Side-chain changes in a minibinder against a bacterial ABM domain-containing protein

The target, a bacterial ABM domain-containing protein: MIVRLWHGKTSTENAEAYMNYIMQTGVKDYRATPGNLNAQVWQKQEGDITHIWTVSWWVNIESIRAFAGKDYEKAKYYKEDKKYLLELEPTVQHYECFGEIR

The starting design, an 89-residue minibinder: GRLPMSEKQEMWYAATVAFANYLLAELQDALDNGGSLEYKRMILRFMAKAARSFEGLRPYTTPEQVEVGRAFIARAKELKRRFKEQLAQ

The predicted pose of the binder on its target:
């Protein structure tokens, strides 16, 4: 099982609007992709900046390629991300995940 | 005739096959080895997602590729019957 971890930053003022946007874009598309097992958004306010992570669980890398394309380590951005994000990180992190829940 | 499959659609088909095989193995194992009711129900919902993905790709797939999806559906129905039998006990 693979975890894909994307990180971004917004102004704290825009964090709620941005979370609603990514729930309808990136998270929706995660959940629609075959091989996606779960998707969540995590956030942490640090003063005027709020950190946002999308955390997604995948059967394997092939499933992630179906979402992100062949070069799956590149971040995938949607049309209005740059309206909210203070910067566009070019890559995302991937981790092997062990410890299945049955 | 079928429509040409894009590179993206080819990746989606490969991902769908891998997902389907994973789900069959997981449900079989959960049924054999006492997996939780919630886990088995979750796998069944994912099987429906895999089935919809096969159906969405149908205009672009060869007869052999369509048969992979049909074999998945047949096996999934078999495991679903077994799940319902366990619930009745």
């Amino acid at each position: 099982m693979i975890v894909r971890l994307w990180h971004g930053k917004t102004s704290t003022e825009n964090a709620e609007a941005y979370m609603n946007y990514i729930m309808q874009t990136g998270v929706k598309d995660y959940r629609a992709t075959p091989g996606n097992l779960n998707a969540q958004v995590w956030q942490k306010q640090e003063g005027d900046i709020t950190h946002i992570w999308t955390v997604s669980w995948w059967v394997n890398i092939e499933s992630i390629r179906a979402f992100a394309g062949k070069d799956y380590e590149k971040a995938k951005y949607y049309k209005e991300d740059k309206k909210y994000l203070l910067e566009l990180e070019p890559t995302v992190q991937h981790y092997e995940c062990f410890g299945e829940i049955r | 005739g079928r429509l040409p499959m894009s590179e993206k659609q080819e990746m989606w088909y490969a991902a769908t096959v891998a997902f389907a095989n994973y789900l069959l193995a997981e449900l079989q194992d959960a049924l054999d080895n006492g997996g939780s009711l919630e886990y088995k129900r979750m796998i069944l919902r994912f099987m429906a997602k895999a089935a919809r993905s096969f159906e969405g790709l149908r205009p672009y797939t060869t007869p052999e590729q369509v048969e992979v999806g049909r074999a998945f559906i047949a096996r999934a129905k078999e495991l679903k019957r077994r799940f319902k039998e366990q619930l009745a006990q």

The site took in the target's R31 to L37 stretch, running from a helix through a loop into a strand, along with V59, the helix bearing R65 and A66, and the terminal R102. The binder's first helix laid M11, W12, A15, F19 and Y22 across this surface, while its E26 and D29 formed salt bridges with R102. Its second helix contributed Y39, F46 and K49. All structures and effects here came from computational prediction, with nothing measured. Each mutant was built on and compared with the best design so far, called the incumbent.

Owing to A15L and F19R together, the predicted complex weakened greatly. Binder A15 had rested on target P34, and F19 on P34, G35 and V59. The mutant could not be placed reliably, so its contacts were unknown. Crowding by leucine or burial of arginine's charge could have been responsible, but the two changes were not separated.

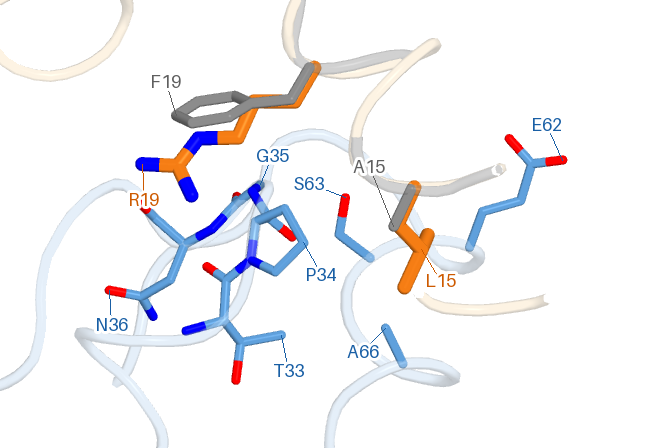
A15L and F19R laid onto the earlier design's pose, with old side chains gray, new ones orange and target residues, including P34, G35 and S63, blue. Each close-up shows one of several predicted models, with close polar atoms joined by dashes; the text counts only contacts that most of the models share.

When F19L was made alone, predicted binding stayed about level, and the starting design remained the incumbent. Leucine kept the contact with target G35 but gave up P34 and V59. Elsewhere, binder M11 gained target A66 and binder A15 gained S63, while E26 lost its salt bridge. An aromatic ring seemed dispensable at 19 when another hydrophobic side chain replaced it.

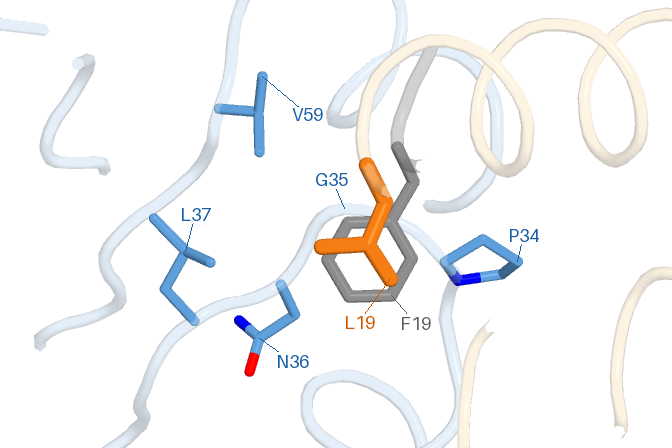
F19L beside target P34, G35 and V59.

The D29E mutant's predicted affinity seemed much the same as the incumbent's, and the change was not kept. Glutamate preserved the charge but did not hold aspartate's salt bridge to target R102, and binder E26 and Y39 also let go of that arginine. The contacts did not explain why these losses cost so little.

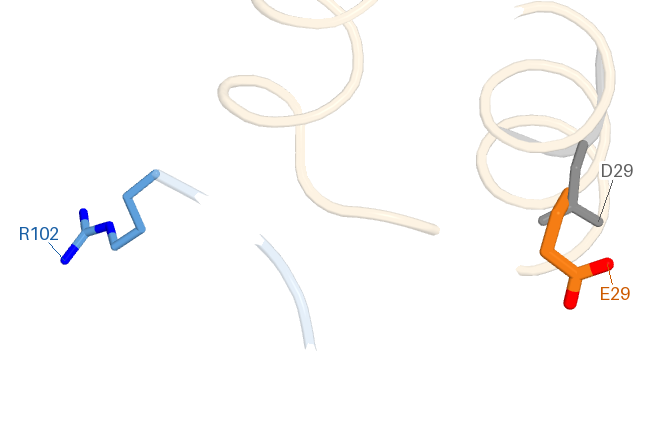
D29E and target R102.

For A18D, the direction of predicted binding was sharply upward, and this mutant became the incumbent. Alanine and aspartate alike, on the binder's first helix, only grazed target N60 and E62, so no new contact accounted for the gain. Aspartate can accept a hydrogen bond from an asparagine such as N60, but this structure showed no steady one.

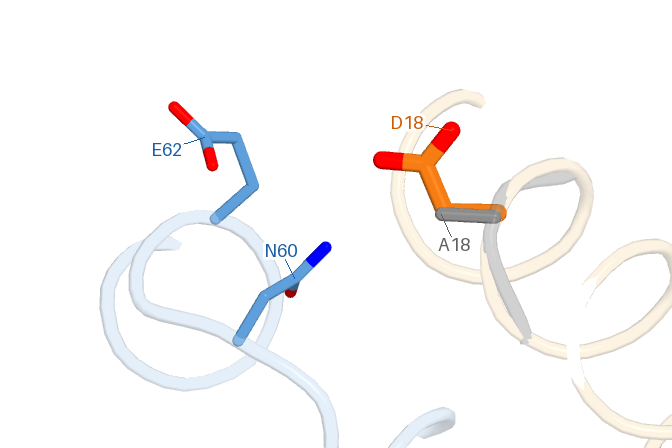
A18D near target N60 and E62.

With Y39T, the modelled complex weakened. Tyrosine on the binder's second helix had lain against target R102, whereas threonine hardly reached I101 or R102, and binder E26 lost its bridge to the arginine. A broad ring probably supported the arginine better than a short, branched side chain could. Binder D18 did form a hydrogen bond to target N60 here.

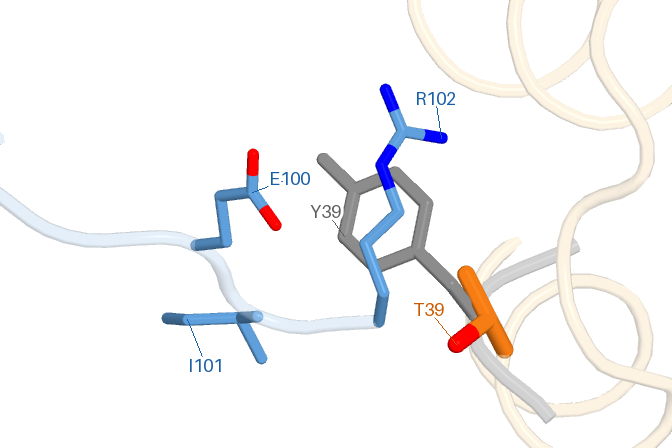
Y39T alongside target E100, I101 and R102.

Making D29N left predicted binding about where it was, and the incumbent stood. The neutral amide lost the salt bridge with target R102 and found no lasting partner. Binder Y39 gained a hydrogen bond to R102, and binder D18 one to N60. Either these compensated, or the bridge had been worth little, as is common for ion pairs exposed to water.

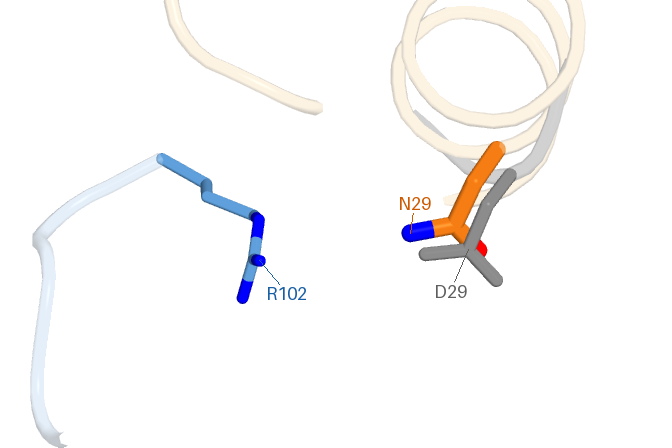
D29N and target R102.

The F46N mutant appeared to have lower predicted affinity than the incumbent. Asparagine, on the second helix, still touched target L37 as phenylalanine had, but binder K49 lost its hydrogen bond to the backbone of target T33. A small polar amide was presumably a poorer cover for leucine than a ring.

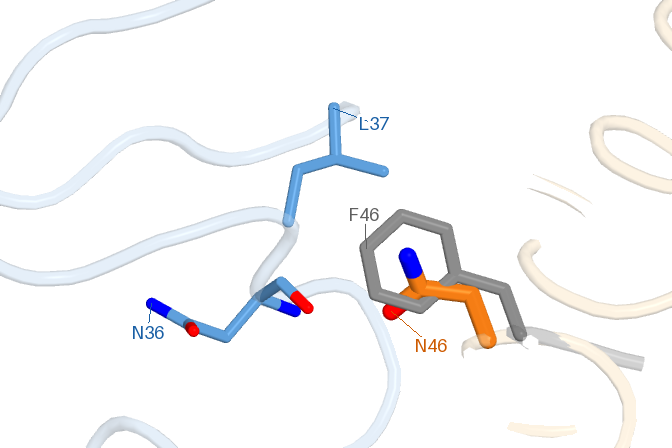
F46N next to target N36 and L37.

For M11V with M42N, computed binding went steeply downward. In the incumbent, binder M11 had only brushed target R65, A66 and K70, and valine settled against R65 and A66. Neither residue at binder position 42 held a steady contact. Binder T16 came away from target P34, while D18 gained its bond to N60. These shifts did not readily explain so large a loss, and neither change could be blamed alone.

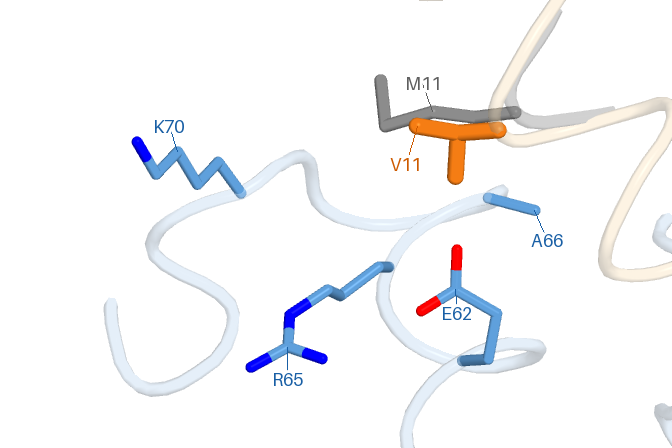
M11V among target E62, R65, A66 and K70.

As a result of K49Y, the predicted complex became much weaker. The binder's lysine had donated hydrogen bonds to the backbone of target R31, T33 and N36, and the mutant had no dependable placement. A flexible, positively charged side chain suits the carbonyl oxygens exposed where a helix ends in a loop, and a rigid, neutral tyrosine probably could not serve them.

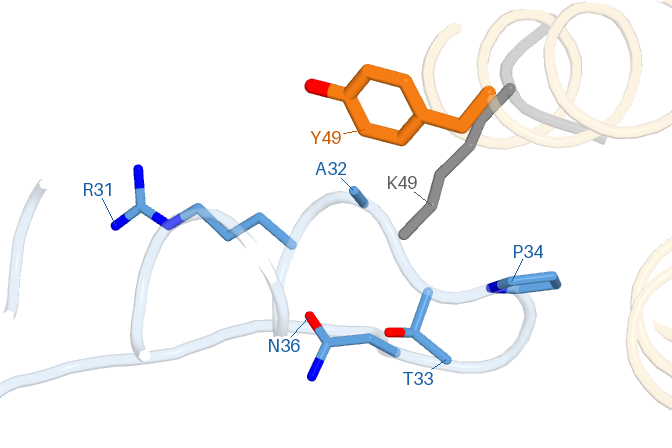
K49Y by target R31, A32, T33, P34 and N36.

When A15N and S53T were made together, predicted binding fell a long way. Binder A15 had sat on target P34, which S53 skimmed from the second helix. No trustworthy arrangement emerged for the mutant. Both changes added bulk near the same proline, suggesting a shortage of room, though their separate effects were unknown.

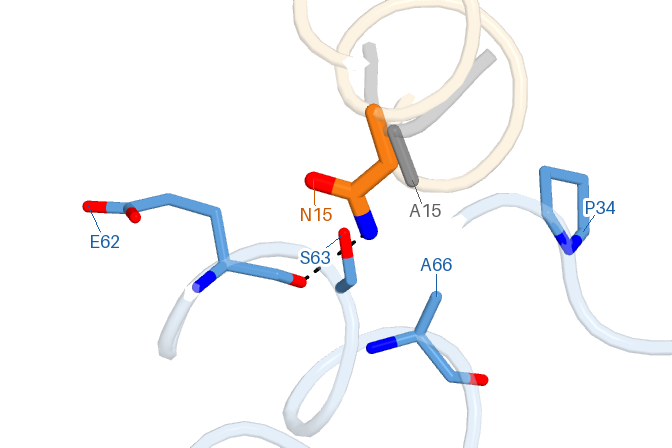
A15N with target P34, E62, S63 and A66.

The W12R mutant's computed affinity looked far lower than the incumbent's. The binder's tryptophan had spanned target A32, T33, P34 and A66, linking the loop to the neighbouring helix. Arginine replaced all that packing with a hydrogen bond to the A32 backbone. The patch apparently needed a wide, largely nonpolar surface more than a polar link.

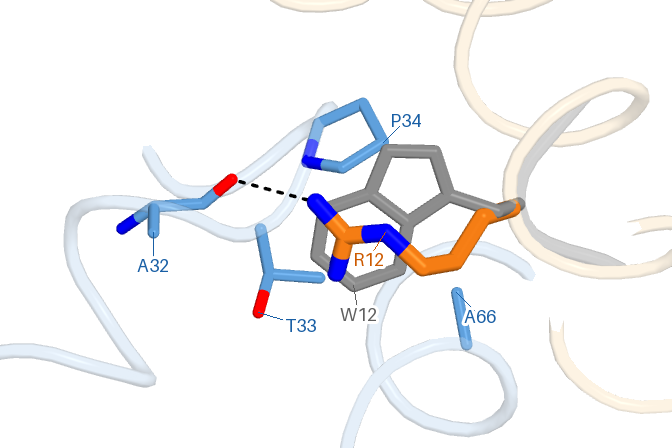
W12R facing target A32, T33, P34 and A66.

For D29A, predicted binding moved in neither direction, and aspartate was retained. Alanine gave up the salt bridge to target R102, while binder M11, A15 and D18 picked up contacts with target G69, S63 and N60, respectively. With glutamate, asparagine and alanine all tolerated, position 29 seemed to contribute little.

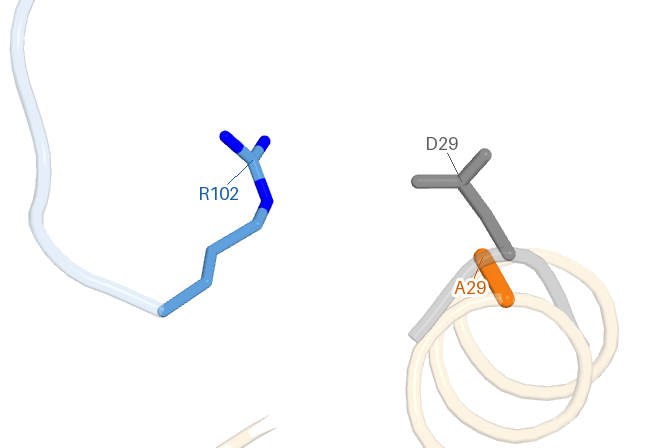
D29A and target R102.

Owing to M42R, the modelled complex strengthened, and the change joined A18D in the incumbent. Methionine on the second helix had made no lasting contact, but arginine hydrogen-bonded to the backbone of target L37. Binder Y22 also came to rest on L37, and D18 bonded to target N60. Arginine's length plausibly let it reach a strand that the shorter asparagine had not engaged.

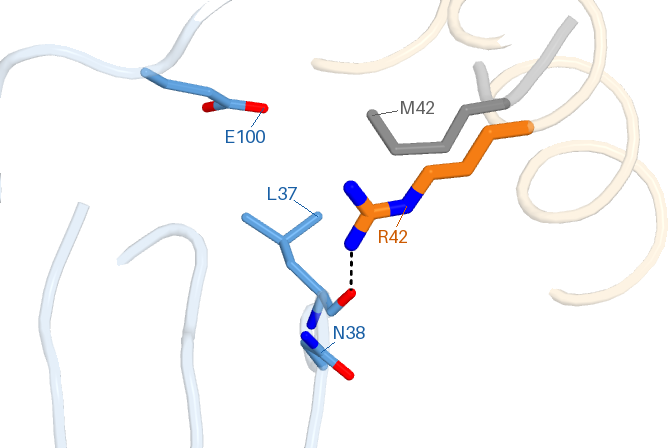
M42R near target L37, N38 and E100.

Making A15L and T16W together sent predicted binding far down. Binder A15 had lightly touched target P34, E62, S63 and A66, and leucine pressed on A66. Tryptophan at 16 lay on P34, as threonine had. Binder W12 lost its contact with A66, and binder E7 its salt bridge with target K70. The added bulk may have shifted the first helix, although neither change was tested alone.

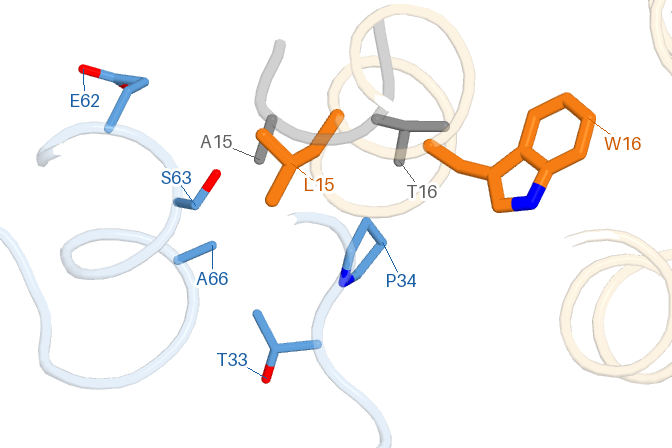
A15L and T16W opposite target P34, S63 and A66.

With M11Y and A14V, predicted affinity appeared higher than the incumbent's, and both changes were carried forward. Methionine had leaned on target R65, whereas tyrosine covered R65, A66 and K70. Valine reached target E62, where alanine had had no steady partner. Binder K8 gained a hydrogen bond to the A66 backbone as E7 lost its bridge to K70. Wider packing along the target helix was a likely reason, with the credit belonging to the pair.

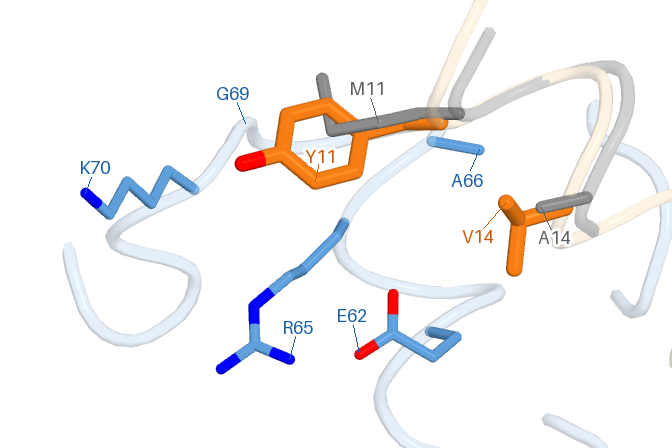
M11Y and A14V along target E62, R65, A66 and K70.

For E7H with T16V, the predicted direction of binding was downward. Binder E7 had been in marginal contact with target K70, and histidine held no steady contact. Valine sat more fully on target P34 than threonine had, but binder K8 lost its bond to the A66 backbone. Removing a negative charge near K70 might have mattered, as might the altered fit at P34.

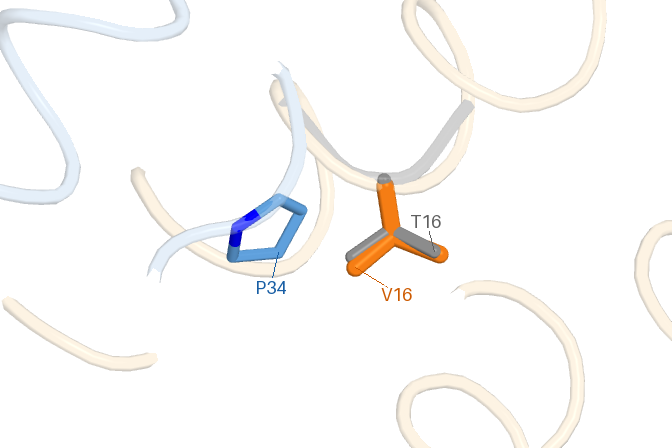
T16V beside target P34.

After F46H, the modelled complex held about as before, so phenylalanine stayed. Histidine kept the packing against target L37 and added a hydrogen bond to its backbone. Binder K49 gained backbone bonds to target T33 and N36, while K8 lost its bond to A66. Set beside F46N, this suggested that a flat ring mattered more here than strict hydrophobicity.

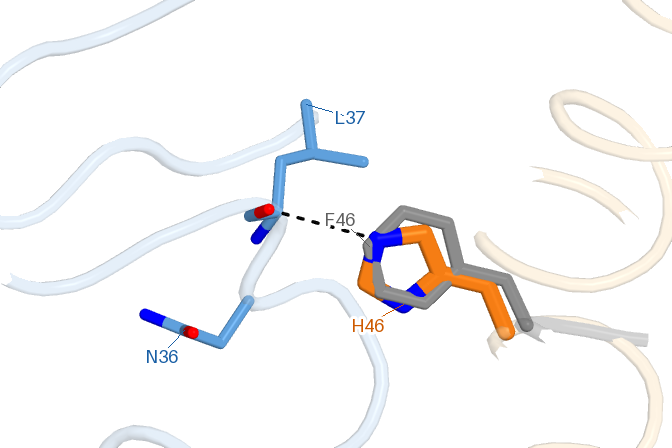
F46H next to target N36 and L37.

When Y39F was made, predicted binding stayed essentially put, and the incumbent kept its tyrosine. Phenylalanine lay against target R102 just as tyrosine had. Together with the loss on changing to threonine, this pointed to the ring as the useful part and the hydroxyl as optional.

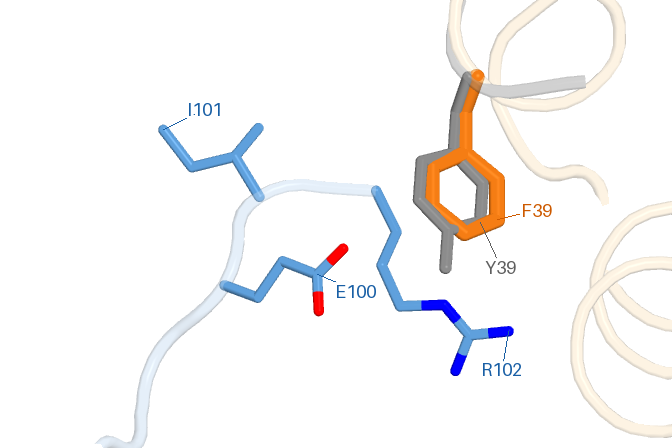
Y39F alongside target E100, I101 and R102.

The best design overall carried M11Y, A14V, A18D and M42R, and was predicted to bind far better than the start, with a confidently modelled interface.

Its sequence: GRLPMSEKQEYWYVATVDFANYLLAELQDALDNGGSLEYKRRILRFMAKAARSFEGLRPYTTPEQVEVGRAFIARAKELKRRFKEQLAQ

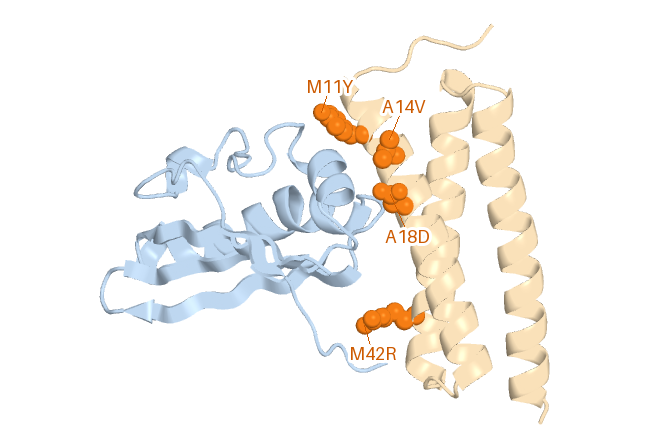
The whole final complex, with the target pale blue, the binder pale orange and the side chains that differ from the start as orange spheres.

The predictions favored a binder that covered the target's P34 loop closely and offered hydrogen bonds to the backbone around it. Binder W12 and K49 had the clearest support, the first as a broad ring between target P34 and A66, the second as a flexible, charged donor near R31. Position 19 accepted either phenylalanine or leucine. Rings were preferred at binder 46, against target L37, and at binder 39, against R102, with some freedom in their polarity. Binder Y22 and E26 also made contacts in the final complex but were never varied.

The largest predicted gain came from aspartate at binder 18, which bonded to target N60 in the final complex. Arginine at 42 helped too, although its bond to the L37 backbone was not among the final steady contacts, and so did the pairing of tyrosine at 11 with valine at 14 along the target's E62 to K70 stretch. Position 29 was indifferent to every change tried, despite its salt bridge. The predictions argued against arginine at 12, tyrosine at 49, and small polar residues at 39 or 46. They also suggested keeping binder 15 small, since every mutant that enlarged it fared far worse, though always alongside a second change.